The target is a PqqD family protein from Neisseriales, or possibly one domain of it, and the binder is a 63-residue minibinder.

Target sequence: MTNNLTLTSSVQRKDKDVAETEFENNVILLHIEHGKYYNFNETSSDLWRWLQEVTTGENLAEQLHQKYDCSLAQSQSDVLNFLHELLRADLLIHKS

Starting binder: MSKKERLLKLAKKVNKKIYKKLRKSGLKGYSFVFDLEKGKGWLFKALSPKKGYEKVEKILNLN

Here is the predicted structure of the unmutated complex.
């Protein structure tokens, strides 16, 4: 969906008009305008929390690599996919 | 209460139902989105840092 989103892009979560809570350590989001409910798994929840401040996909992937038993390459791929999903859902601010 | 609070309470109820189905299907560990107005949802593979996660080809649909 996004043409220019890369691992070096500056990104931050977009939580305007978003209700947030937790259930069994998973982040639950409600996008008020779209009426859509999201349940993030354990790792997606961490990514969402880390996106509170401006960061990059590279930084996020390193954080996952350090916290979880996965290769850096796998973490980078998964982070980029997750960021694309957030952007599609209007939950990501993408600074070029 | 507010619309936001009512929608959140509904979302928690729906989450428990979907969570049980995901546990029984062996797809635990995937994120999902659910459209509260249409009553439809789908899975997405947000991250699989732990070994043992498989490709997700099933779309969880409650219609």

The site on the target has a sheet face, including T21, F23, L30 and the strand from G35 to F40, and a helical patch, including T43, L64, D78 and F82. The binder lays its first helix across the sheet, pairs its first strand with the target's strand, and extends a loop to the patch.

All structures and binding effects here are inferred by computation, not observed. Each round mutates the template, the best binder so far, and is judged against it.

## Round 1: L36Y

Problem: Is L36Y predicted to weaken or strengthen binding?

Solution: Weaken. Binder L36, just past the first strand, makes a backbone hydrogen bond with target G35 and rests against target Y37. With tyrosine, the binder has no reliable placement. The larger ring may not fit where the strand pairing ends.

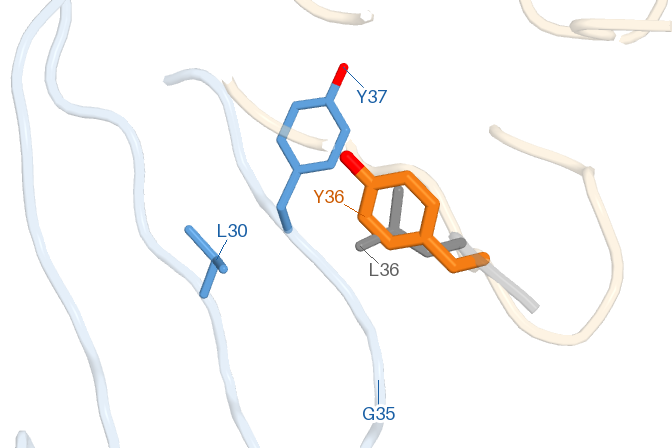
L36Y beside target L30, G35 and Y37, with the old side chain gray, the new one orange and target residues blue. These views use one predicted model apiece and draw its polar contacts as dashes; only those that persist from model to model count as bonds in the text.

## Round 2: L47P

Problem: Would L47P leave the target bound more firmly in the model?

Solution: No, less firmly. Binder L47 reaches from its loop to target T43, L64 and D78, and the proline variant cannot be docked with confidence. Proline is shorter and constrains the backbone, either of which could unseat the loop.

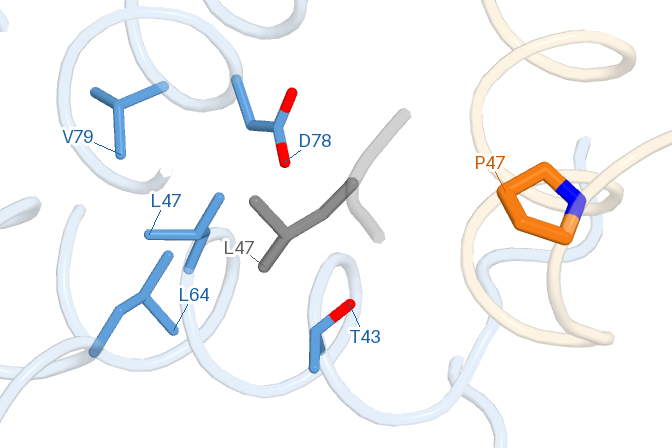
L47P overlaid on the template's pose, near target T43, L64 and D78.

## Round 3: L36H

Problem: Does L36H hurt predicted binding?

Solution: Yes, probably. Leucine's contacts with target G35 and Y37 give way to an uncertain binding mode. Like tyrosine, histidine is flat and carries polar atoms, so it may be a poor substitute for a branched hydrocarbon.

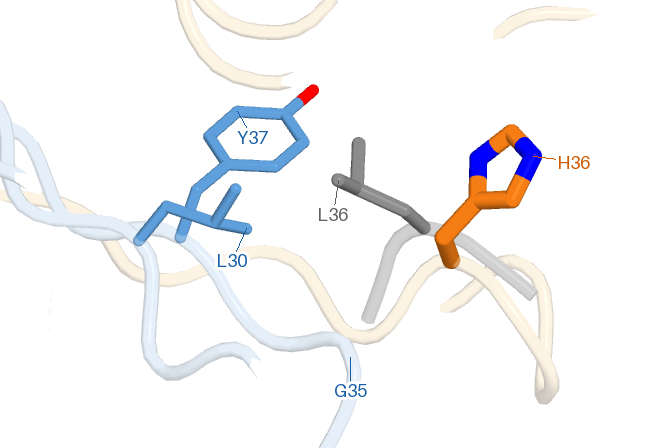
L36H beside target L30, G35 and Y37.

## Round 4: K4S

Problem: True or false: the K4S variant is predicted to outperform the template.

Solution: False, they roughly tie. Binder K4, early in the first helix, touches target A19 and I32, while serine keeps only I32. Neither the charge nor the reach to A19 seems to matter much.

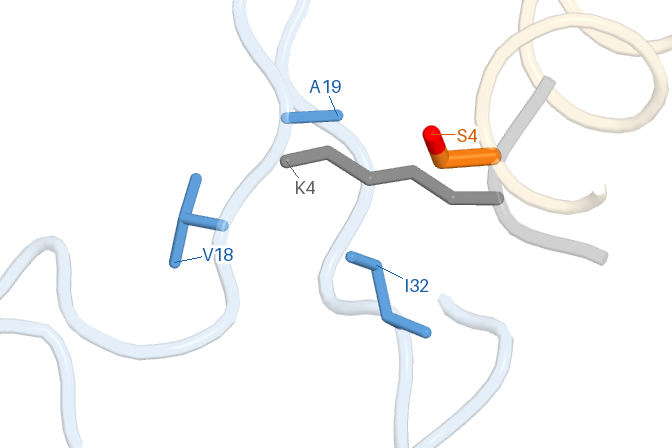
K4S near target V18, A19 and I32.

## Round 5: L47M

Problem: Does L47M weaken or strengthen modelled binding?

Solution: Neither; it holds steady. Methionine meets target T43, L64 and D78 as leucine does, although binder L8 loses touch with target T21. A flexible, nonpolar chain of similar size apparently serves equally well. The template keeps leucine.

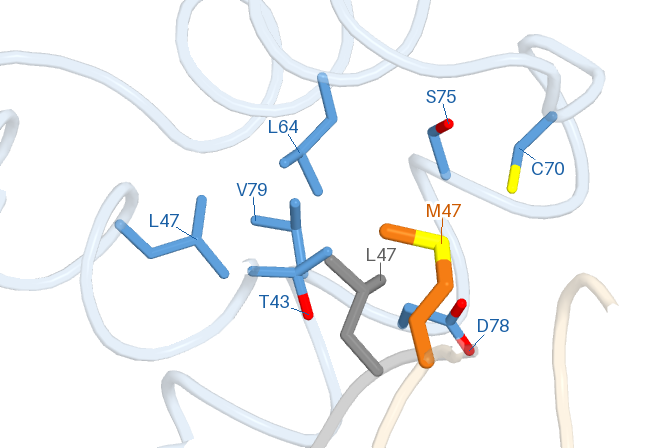
L47M among target T43, L64, D78 and V79.

## Round 6: F32N

Problem: Is the target expected to be held more firmly with F32N?

Solution: No, less firmly. Binder F32, in the first strand, lies against target Y37 and N39 and forms a backbone hydrogen bond with N39. Asparagine yields no trustworthy complex. It could make the same backbone bond, so the missing nonpolar ring is the likelier cause.

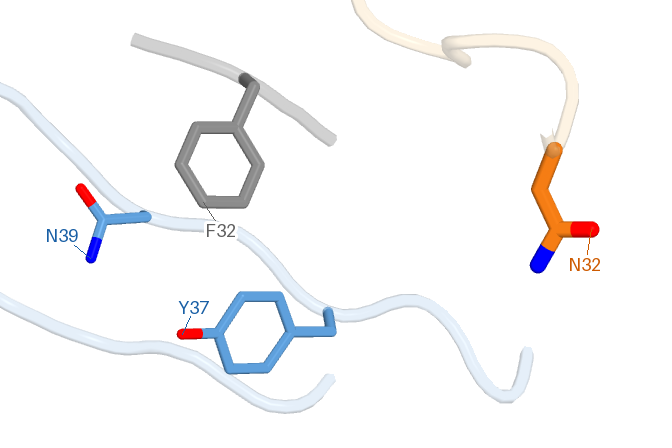
F32N overlaid on the template's pose, beside target Y37 and N39.

## Round 7: K28S

Problem: Is K28S computed to hurt binding?

Solution: No, it helps. Neither lysine nor serine at this loop position makes lasting contact with the target. Binder L8 gains a contact with target L30, but the link to the mutation is unclear. K28S joins the template.

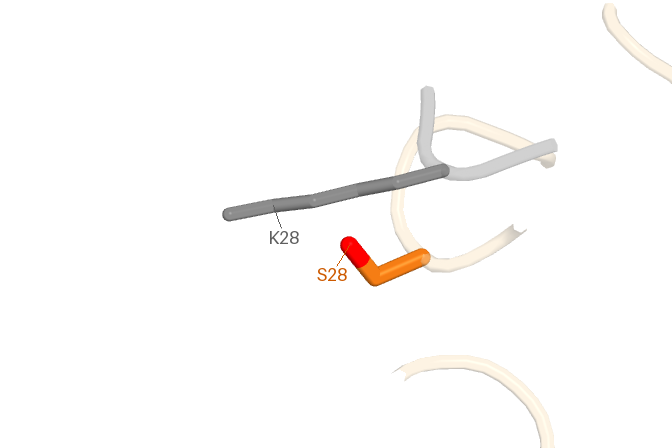
K28S, with no target residue near enough to draw.

## Round 8: K12E and L47P

Problem: True or false: K12E with L47P would beat the template in predicted binding.

Solution: False, the pair falls far short. In the template, binder K12 in the first helix touches target T21, and binder L47 supplements its packing with backbone hydrogen bonds to target N41 and T43. The variant has no dependable pose. Proline is already unfavorable alone, while the charge reversal's share is unknown.

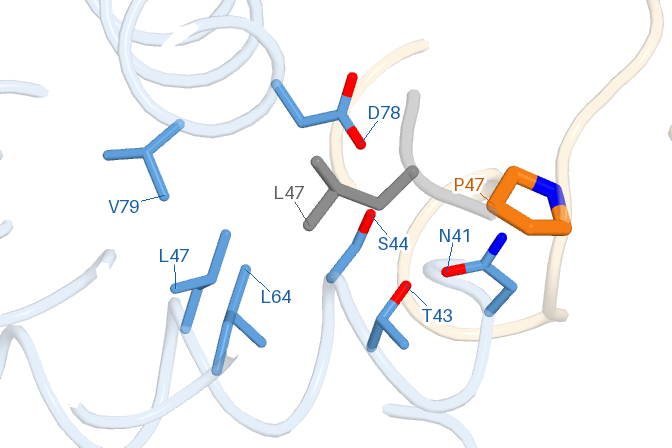
L47P overlaid on the template's pose, near target N41, T43, L64 and D78.

## Round 9: L36S

Problem: Should we expect L36S to weaken or strengthen binding?

Solution: Weaken, greatly. The model no longer settles on an arrangement, where leucine had engaged target G35 and Y37. Serine offers little surface to cover Y37. Together with the tyrosine and histidine results, this suggests that both shape and nonpolar character count.

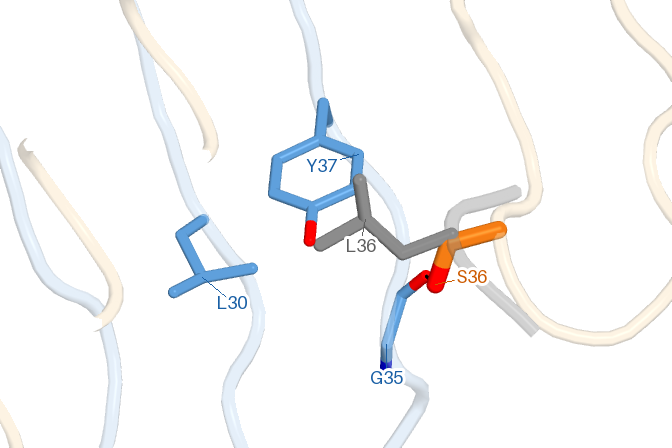
L36S beside target L30, G35 and Y37.

## Round 10: Y19V

Problem: Does Y19V give a firmer predicted hold on the target?

Solution: No, about as firm. Both side chains reach from the first helix to target F23, so a ring appears unnecessary. Binder N15 loses its backbone hydrogen bond to target Y37, and binder Y53 leaves target D78, at no evident cost. Tyrosine stays.

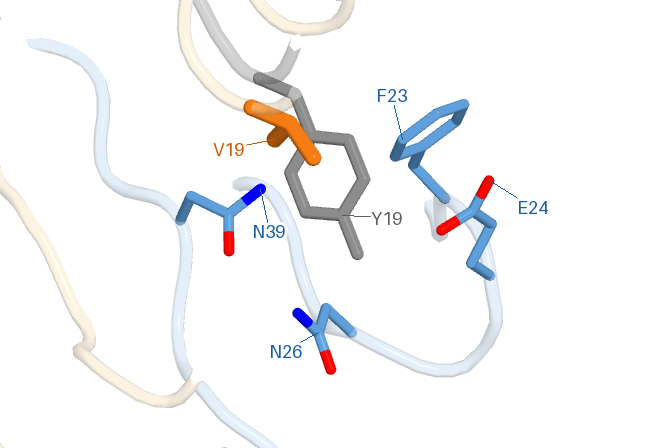
Y19V near target F23, E24, N26 and N39.

## Round 11: L47H

Problem: Does L47H hurt binding in the model?

Solution: Yes, severely. Leucine nestles against target T43, L64 and D78, whereas histidine leaves the binder's position unresolved. Since methionine is tolerated, the patch seems to prefer a pliable nonpolar chain to a rigid polar ring, despite the nearby acid.

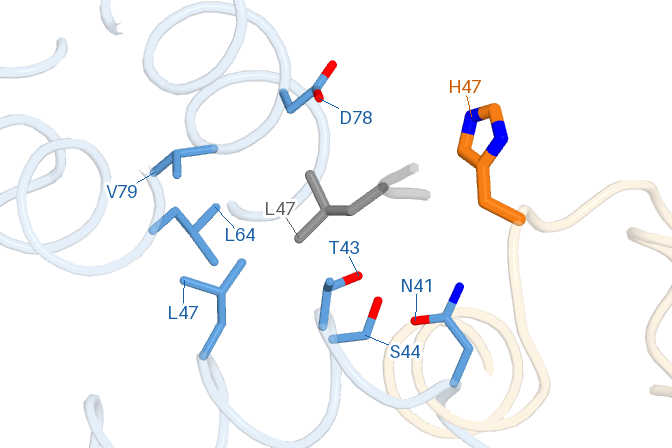
L47H overlaid on the template's pose, near target T43, L64 and D78.

## Round 12: K16F and K51H

Problem: True or false: K16F with K51H is expected to outperform the template.

Solution: False, it underperforms by a wide margin. Binder K16, in the first helix, leans on target F23, while loop residue K51 has no persistent partner. No convincing complex emerges for the variant. Phenylalanine might crowd F23, but neither mutation is tested alone.

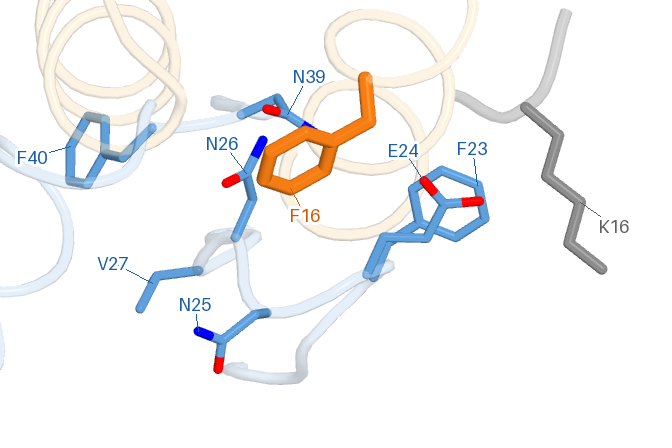
K16F overlaid on the template's pose, near target F23, E24 and N39.

## Round 13: L43I

Problem: Does L43I weaken or strengthen computed binding?

Solution: It strengthens it greatly. Neither residue at this second-strand position holds a contact with the target. Nearby, however, binder F44 gains target Y38 and E85, and binder A46 gains target N81, while binder Y53 loses target D78. Isoleucine's branching near the backbone suits strands and may position the following loop better. L43I is carried forward.

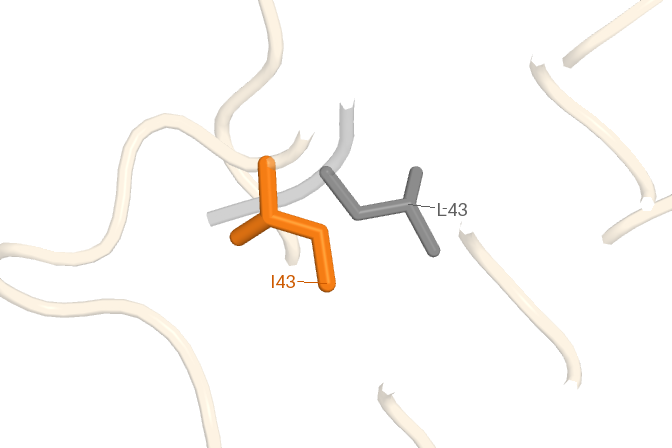
L43I, with no target residue near enough to draw.

## Round 14: L10E

Problem: Would L10E tighten the modelled grip on the target?

Solution: No, it is much the same. This first-helix position stays clear of the target with either residue, which may be why it accepts a charge. The template is unchanged.

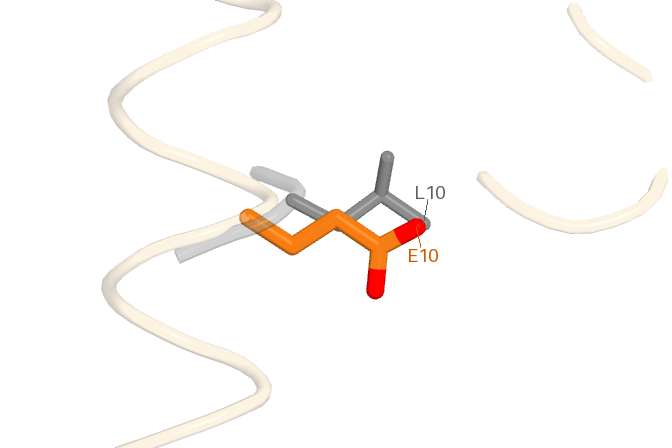
L10E, with no target residue near enough to draw.

## Round 15: G39K

Problem: Is G39K expected to hurt binding?

Solution: Yes, badly. Position 39, in the binder's second strand, has no stable target contact before or after, though binder L47 loses target F82. Replacing glycine may alter the binder's own shape, but the contacts do not explain so large an effect.

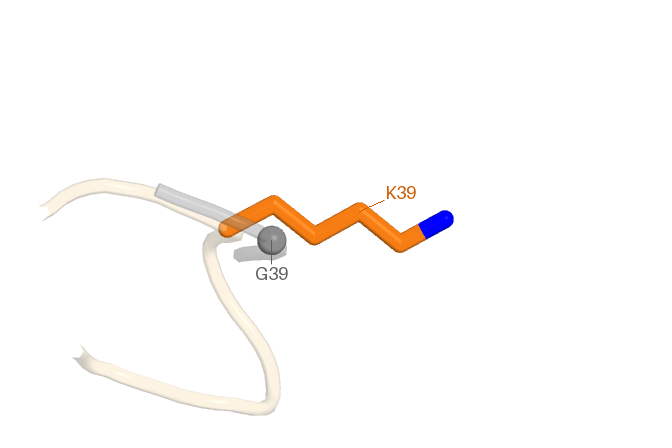
G39K, with no target residue near enough to draw.

## Round 16: L7I and L47Y

Problem: True or false: L7I with L47Y would bind better than the template in the prediction.

Solution: False, it does far worse. In the first helix, I7 keeps leucine's contact with target L30 and adds target I32 and G35, while binder A11 and I18 also gain contacts. In the loop, Y47 makes backbone hydrogen bonds but loses leucine's packing against target T43, S44, D78 and F82, and binder A46 leaves target N81 and F82. A poorly fitting tyrosine is a plausible cause, though the mutations are not separated.

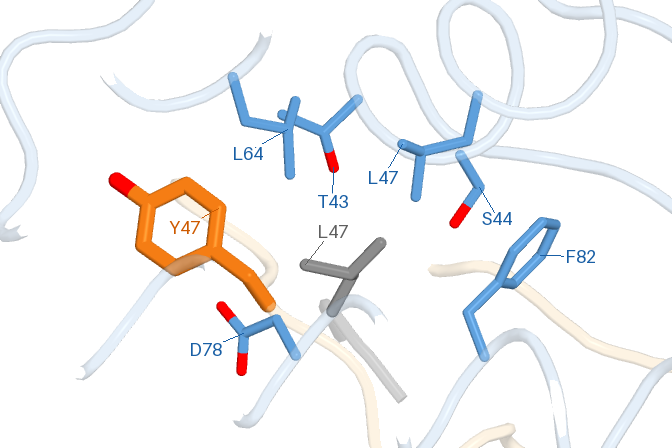
L47Y near target T43, S44, D78 and F82.

## Round 17: L8F

Problem: Is L8F modelled as weakening or strengthening binding?

Solution: Weakening, by a lot. Binder L8 touches target L30, and phenylalanine reaches target T21 as well. However, the salt bridge between binder R23 and target E24 disappears. The bulkier ring may displace the first helix, at a cost felt farther along it.

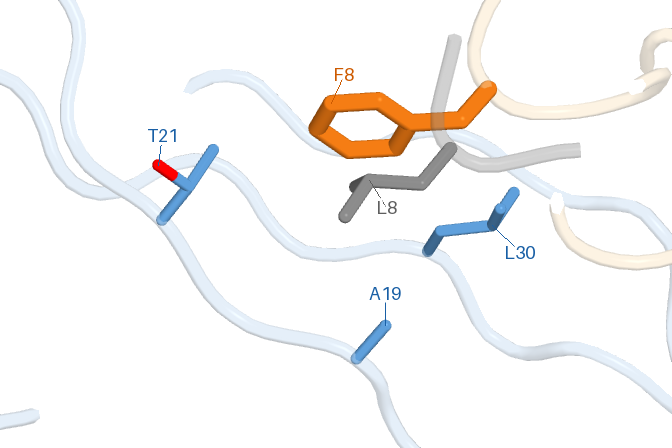
L8F beside target A19, T21 and L30.

## Round 18: V14I and G39K

Problem: Do V14I and G39K together leave the target more firmly bound in the model?

Solution: Yes, more firmly. Like valine, I14 in the first helix contacts target Y37, and binder K39 remains away from the target. Binder K12 gains target F23, while binder S31 loses its hydrogen bond to target S44. G39K alone is strongly unfavorable in this same template, so adding V14I reverses the result, perhaps by covering Y37 better. V14I alone is untested, and both mutations are carried forward.

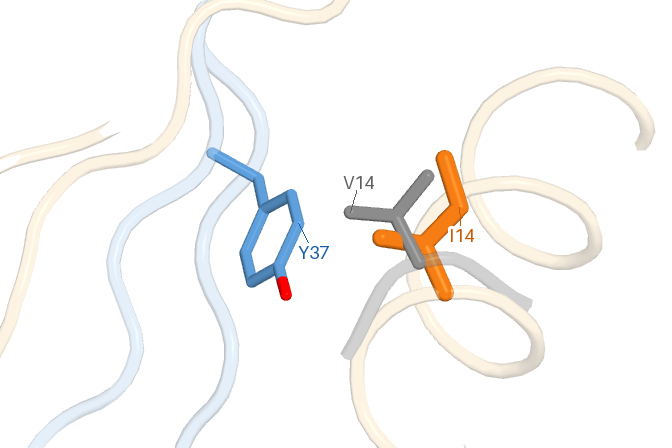
V14I beside target Y37.

## Round 19: N15W

Problem: Does N15W hurt the predicted interaction?

Solution: Yes, greatly. Binder N15 sits against target I28, Y37 and N39, hydrogen bonding with the latter two. Tryptophan reaches target F23 but loses the side-chain hydrogen bond to Y37 and the packing against N39. Binder Y19 and S31 gain hydrogen bonds, yet binder K4, L7 and L8 lose target A19, L30 and T21, respectively. The large ring may lever the start of the helix away.

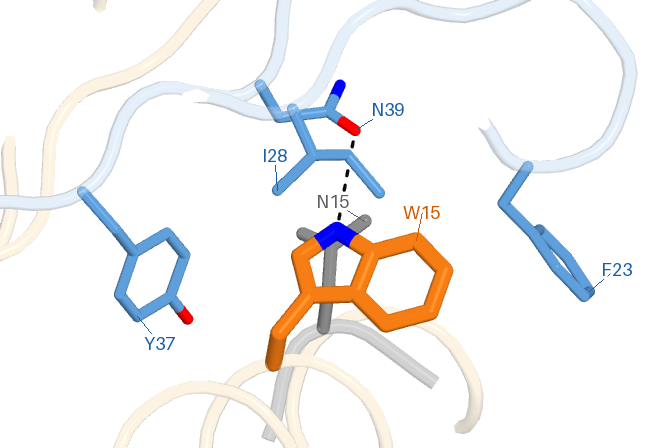
N15W among target F23, I28, Y37 and N39.

## What the target wants

The best design carries V14I, K28S, G39K and L43I. It is predicted to bind far better than the starting binder, with a confidently modelled interface.

Final binder: MSKKERLLKLAKKINKKIYKKLRKSGLSGYSFVFDLEKKKGWIFKALSPKKGYEKVEKILNLN

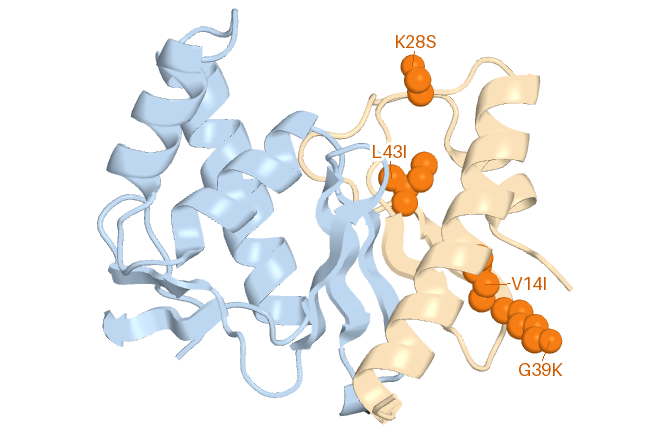
The final complex, with the target pale blue, the binder pale orange and side chains that differ from the start as orange spheres.

The predictions favor a binder strand that pairs its backbone with target G35, Y37 and N39, with phenylalanine at binder position 32 and leucine at 36 covering target Y37. The first helix adds to that cover through A11 and I14. It does best with a compact hydrogen-bonding asparagine at 15 and with leucine at 8, against target T21 and L30.

At the target's helical patch, the predictions favor leucine or methionine at binder position 47, with binder F44 and A46 against target F82. Residues outside the interface matter too: serine at 28 and isoleucine at 43 improve predicted binding, while lysine at 39 is favorable only alongside I14. Binder positions 4, 10 and 19 tolerate the substitutions tried.

The models argue against bulky rings at binder positions 8 and 15, asparagine at 32, tyrosine, serine and probably histidine at 36, and proline, histidine and possibly tyrosine at 47. A larger side chain that reaches a new target residue can still lower predicted binding when contacts elsewhere are lost.